# Editing a minibinder against an M67 family metallopeptidase

The target was an M67 family metallopeptidase from Halodesulfurarchaeum sp.

Target sequence: MQLAASVRESIVEHALEAAPKEACGLLGGRTGPPATVQDSIRTPNVASTPTRRFEIDPEALLAGRETFIEKGVELIGFYHSHPNGPNEPSATDLDTARWTDTYTVIVSLSGSEPEIGAWLFTGEAFEPKQIAVQTKPTDGDST

Starting binder: RSALYRWFAYFIRRVRRVPDPEARRRRLEFGREDIYKMYRQYAANRRLEGGRISREEFERLFREFLRSLRR

Computed backbone of the complex, before any changes:
């Protein structure tokens, strides 16, 4: 998975600002191959226990999909943070996931530096994906 | 259920602002799919039976919501 450096920075900044609550948001780009994340949209975490769970605000999701369409990118996945856990999907993440064939980016704040993991939800499992951070935006490149 | 109906209300308001009829129809279709997946995840997060809601029952609720907008 290719990830724009600006998107990585935005996701990490959101995770740090939201801690000890889980940050969450939308990922925009192209499915590939390779999958390319070109944009992100922060969303409110509306979970009842936001320090241990995330839930994307449904209105923000719907509005964000529209924003991606206007920019000519696809909604290809979601991100969230684990302020006190690893950059891997939790048992809760697996039990509640319902968006088959979408990417998941997880930011861990439990170490000395933020760590990012990428995954594809197959409908039954999270498949790990390698991350390549890009210093140039790949979105908005019309031709 | 009241959360779902708020999502329906928000969704319909935004779809109605789409001027092109074909674009409006496409948004109506894929937006309902998004809401369906969101609702299943919402219910799963709360360990509610709605996490297994069928697409048919979901569409019934959406039609019920649309009927409620007449007033």

All structures and effects on binding here were computed predictions, not measurements.

## R14H, R27W, N45M and R46F

In the starting binder, R14 and R27 formed salt bridges with target E66, and R46 with target E55. Binder N45 hydrogen-bonded to target T96 and the backbone of target R53. The candidate replacing all four was predicted to associate far less readily than the starting design.

It had no reliable docked position. Losing so much polar pairing probably hurt, but no single edit could be blamed.

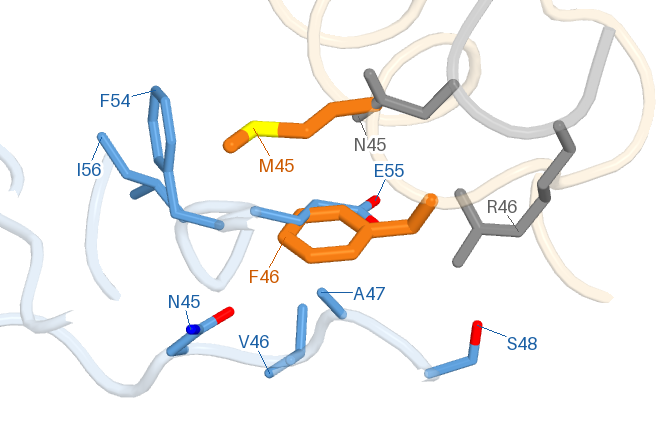
N45M and R46F overlaid on the earlier pose near target F54, E55 and I56, with old side chains gray, new ones orange and target residues blue. In every panel, a dashed line is a polar contact in that particular model; the text follows the consensus of the predictions, so the two can differ.

## Q41L

Binder Q41, in helix 2, lay against target R98 and W99. After Q41L, predicted affinity was much lower.

The model could not place this binder with confidence. Leucine is branched and its side chain cannot hydrogen-bond, so this spot may need glutamine's slimmer shape or polar tip.

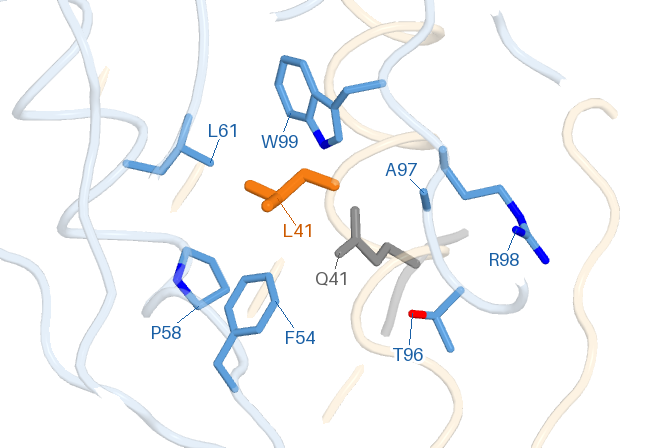
Q41L overlaid on the earlier pose near target T96, R98 and W99.

## R46F

Binder R46, at the end of helix 2, paired with target E55. On its own, R46F was expected to weaken binding severely.

No trustworthy pose emerged. Phenylalanine offers a carboxylate neither a positive charge nor a good hydrogen bond donor, which likely explained the loss.

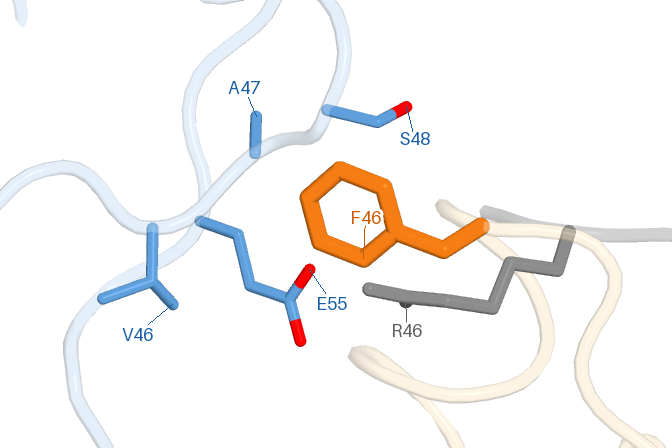
R46F overlaid on the earlier pose near target S48 and E55.

## N45A

Binder N45, in helix 2, bridged target T96 and the R53 backbone through hydrogen bonds. As a result of N45A, computed affinity fell sharply.

The docking was again uncertain. Both alanine and the earlier methionine lacked asparagine's amide, suggesting that this polar group helped seat the end of the helix.

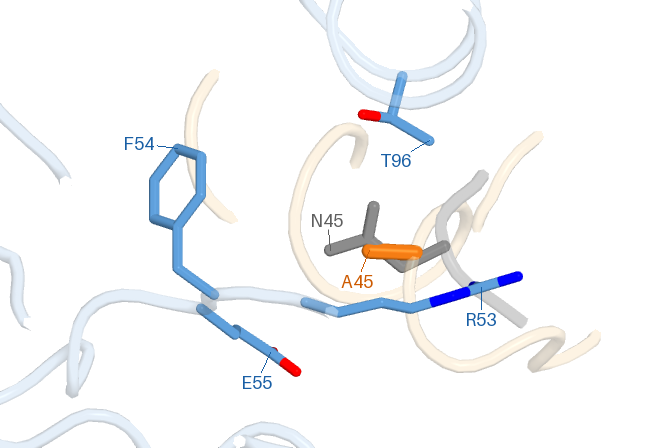
N45A overlaid on the earlier pose near target R53 and T96.

## K37N

Binder K37, in helix 2, rested on target W99. With K37N, the binder was predicted to engage the target far more readily, and this became the best design so far.

N37 still touched W99, while binder Q41 gained a hydrogen bond to W99 and binder D34 reached target L61. A shorter, neutral side chain may have let the helix settle closer, with less positive charge near target R98.

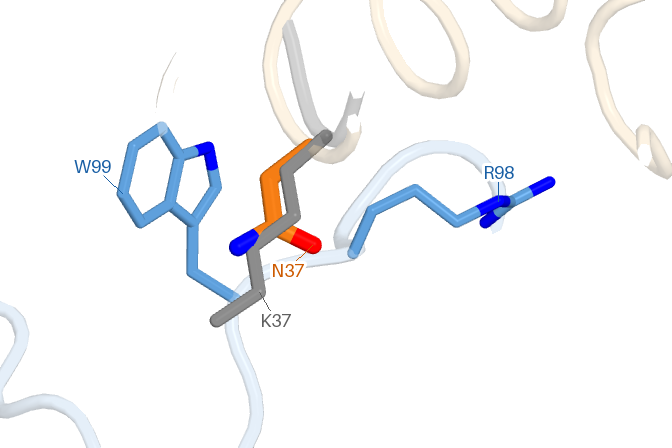
K37N beside target R98 and W99.

## F30I

Binder F30, in helix 2, contacted target R65 and I69. The F30I candidate was predicted to associate more readily than the best design so far, and the edit was kept.

I30 had the same partners, while binder R27 shifted its packing from target E66 to I69. The smaller hydrophobic side chain may have fitted this edge of the site more comfortably.

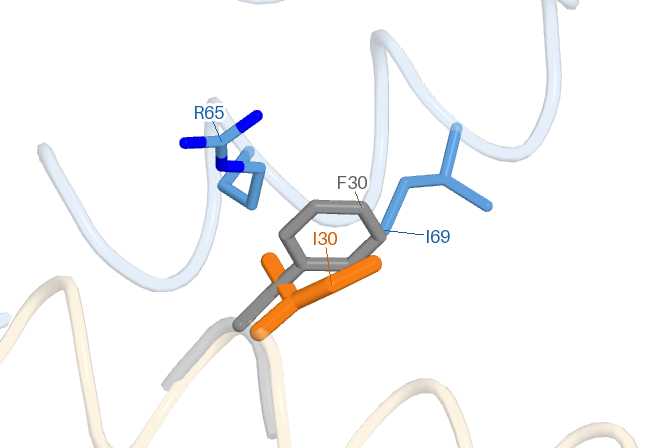
F30I beside target R65 and I69.

## Y10F, R40N, F58Y and L61I

Binder Y10, in helix 1, lay on target E59 and L62. Binder R40, in helix 2, touched target R98 and hydrogen-bonded to its backbone, bringing like charges together. Binder F58 and L61, in helix 3, had no consistent target contact. After these four edits, predicted affinity was higher, and all were carried forward.

F10 kept the same partners, N40 touched R98 without the hydrogen bond, and Y58 and I61 stayed off the interface. Binder D34 lost target L61. In the binder's loop, G51 gained a backbone hydrogen bond to R98, and R52 moved near that same arginine. Removing R40's charge may have helped, though R52 introduced a similar repulsion and no edit was tested alone.

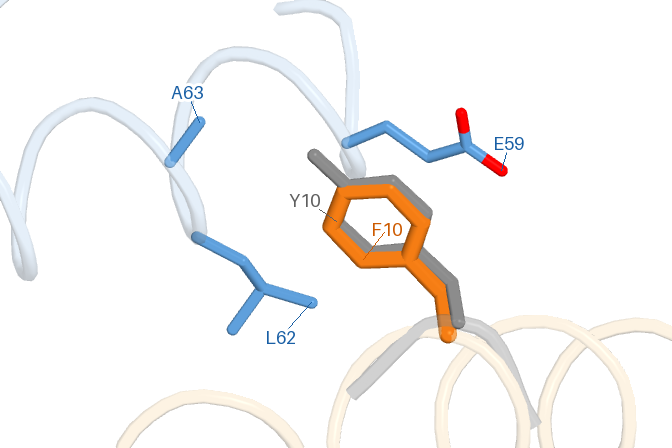
Y10F beside target E59, L62 and A63.

## R46H

Binder R46 still held its salt bridge to target E55. R46H was expected to leave binding about as it was, and was not adopted.

H46 packed against E55 and hydrogen-bonded to it. Set beside R46F, which was made in an earlier background, this suggested that a ring was acceptable if it offered a polar interaction, and that a full charge was optional.

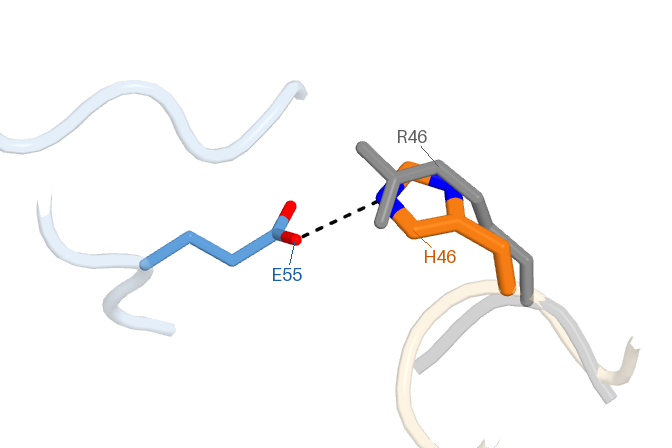
R46H beside target E55.

## I35V

Binder I35, in helix 2, touched target L62. As a result of I35V, computed affinity roughly held, and the design kept I35.

V35 still reached L62, and binder F11 joined it there, perhaps making up for the missing methyl group.

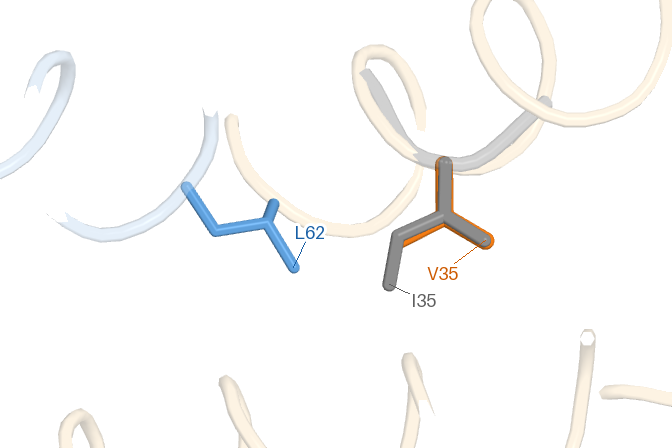
I35V beside target L62.

## W7M, M38L, G51E and R52E

Binder W7, in helix 1, sat on target P58, and binder M38, in helix 2, covered target P58, L61 and L62. In the loop, G51 hydrogen-bonded through its backbone to target R98, with R52 nearby. With all four replaced, the binder was predicted to engage the target far less readily, so the set was dropped.

M7 added target L62 and L38 added target W99. Binder A3 reached P58, and binder R6 formed salt bridges with target D57 and E59. However, neither new glutamate held on to R98, and binder R27 and I30 lost target I69 and R65, respectively. Those losses apparently outweighed the gains, and placing opposite charges in the loop had produced no salt bridge with R98.

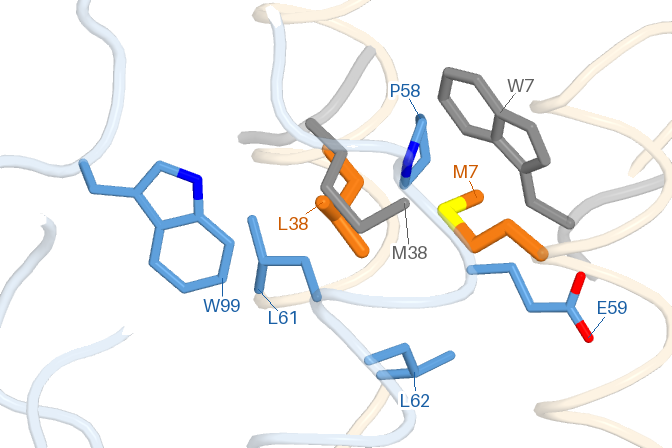
M38L and W7M beside target P58, E59, L61, L62 and W99.

## M38L

Binder M38 occupied the hydrophobic patch of target P58, L61 and L62. The M38L candidate was predicted to associate about as readily as the best design so far, which stayed unchanged.

L38 kept those partners and added target W99, while binder D34 packed on L61 and binder Q41 on W99. Leucine's similar size probably suited the patch, but the extra contacts brought no clear benefit.

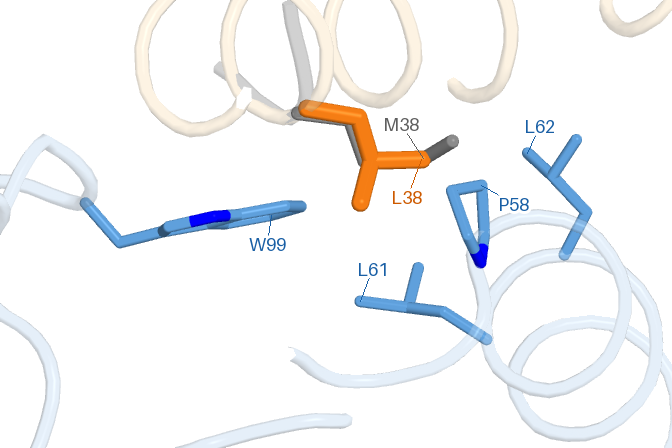
M38L beside target P58, L61, L62 and W99.

## W7M

Binder W7 rested against target P58. After W7M alone, predicted affinity was lower, and tryptophan stayed.

M7 still touched P58. Binder F11 gained target L62 as binder I35 lost it, and binder R14 reached target A63. A flat aromatic face often packs well on proline, and flexible methionine was probably a poorer substitute.

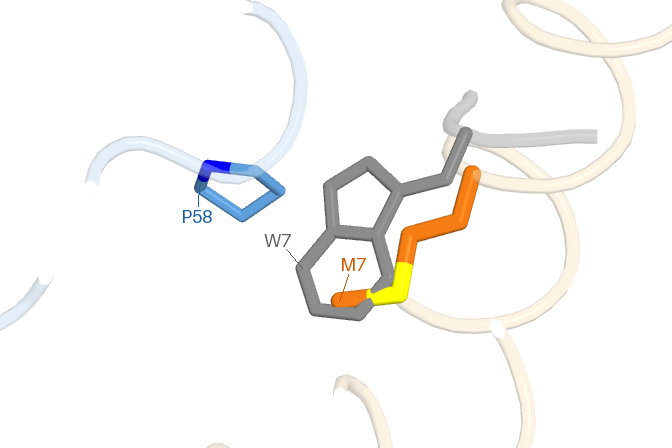
W7M beside target P58.

## M38F

Binder M38 lay across target P58, L61 and L62. M38F was expected to weaken binding greatly, and was set aside.

F38 kept P58 and L61 but traded L62 for target W99, while binder F11 picked up L62 and binder D34 touched L61. Since leucine had also reached W99 without penalty, the likelier problem was a rigid ring too bulky for the patch.

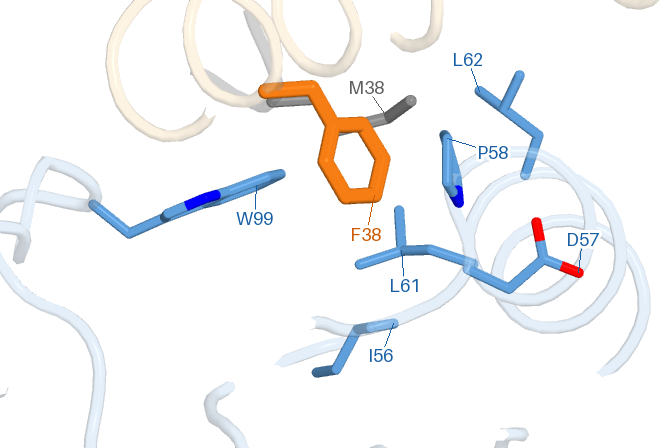
M38F beside target P58, L61, L62 and W99.

## G51A

The backbone of binder G51, in the loop, hydrogen-bonded to target R98. As a result of G51A, computed affinity decreased, so glycine remained.

A51 made no lasting target contact. Glycine can adopt backbone angles that other residues find costly, and the loop may have needed them to reach R98.

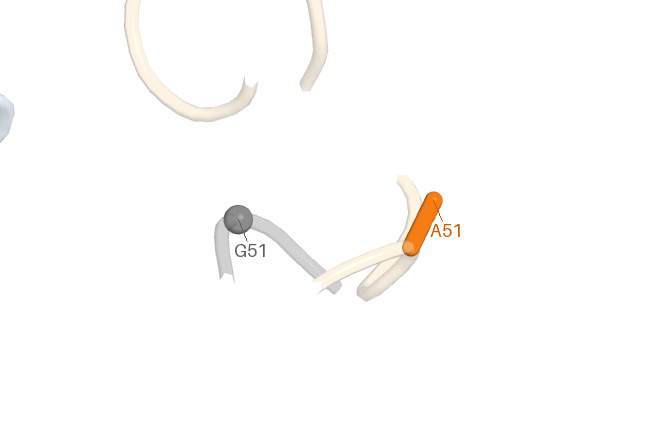
G51A with the old binder overlaid on the new pose, and no target residue close enough to draw.

## A23R, I30F, N37K and M38L

All four sites were in binder helix 2. A23 had no regular target contact, I30 touched target R65, N37 touched target W99, and M38 covered target P58, L61 and L62. With these edits, the binder was predicted to engage the target far less readily, and none was kept.

No dependable pose was found. I30F and N37K undid two earlier gains, making them likelier causes than M38L, which had been neutral alone. A23R's part was unknown.

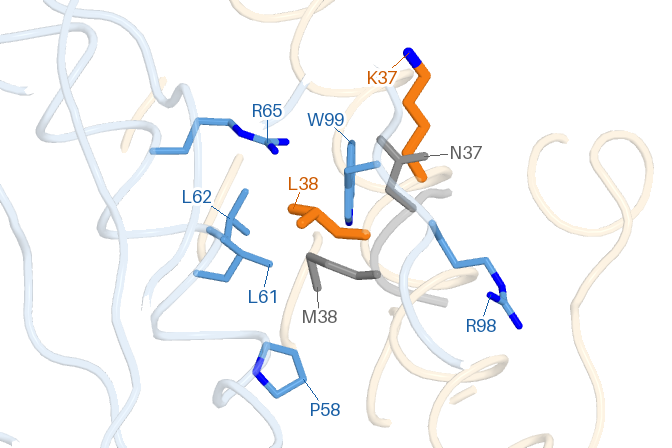
M38L and N37K beside target P58, L61, L62, R65, R98 and W99.

## G51S

Binder G51 linked the loop to target R98 through its backbone. The G51S candidate was predicted to associate less readily than the best design so far, and was not adopted.

S51 only grazed R98, and binder R47 came close to the like-charged target R53. Serine, alanine and glutamate all lost the backbone hydrogen bond, consistent with a loop shape that depended on glycine.

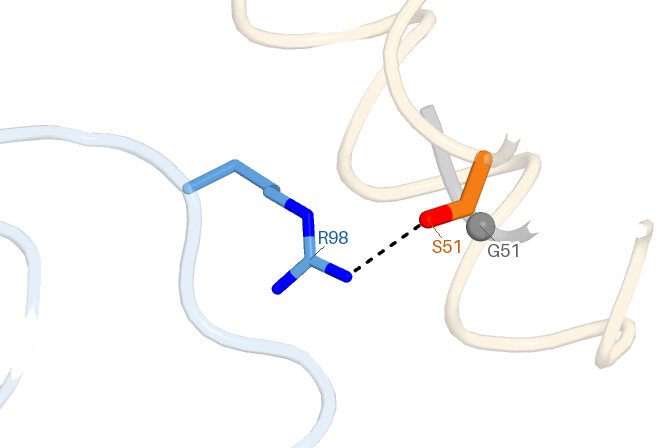
G51S beside target R98.

## What the predictions favored

The best design overall carried Y10F, F30I, K37N, R40N, F58Y and L61I. It had a confidently modelled interface and was predicted to bind far better than the start.

Final binder: RSALYRWFAFFIRRVRRVPDPEARRRRLEIGREDIYNMYNQYAANRRLEGGRISREEYERIFREFLRSLRR

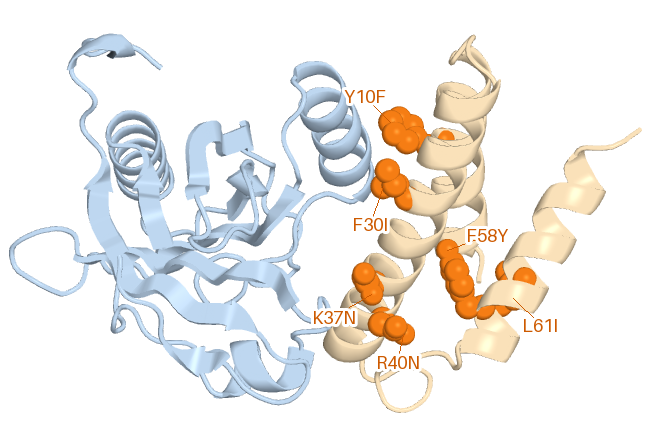
The whole final complex, with the target pale blue, the binder pale orange and side chains that differ from the start as orange spheres.

On the hydrophobic patch of target P58, L61 and L62, the predictions favored well-fitted side chains over sheer bulk. That meant tryptophan at binder position 7, methionine or leucine at 38, and isoleucine or valine at 35, with F10 alongside. Near target R65, isoleucine beat phenylalanine at binder position 30.

Around target T96, R98 and W99, they favored neutral polar residues, namely binder N37, Q41 and N45, plus glycine at 51 for the backbone link to R98. Target E55 was best served by arginine or histidine at binder position 46. Salt bridges from binder R14 to target E66 and binder D34 to target R65 persisted, though neither was tested alone.

The choices to avoid, on these predictions, were nonpolar replacements at binder positions 41, 45 and 46, phenylalanine at 38, methionine at 7, lysine at 37, and a side chain at 51.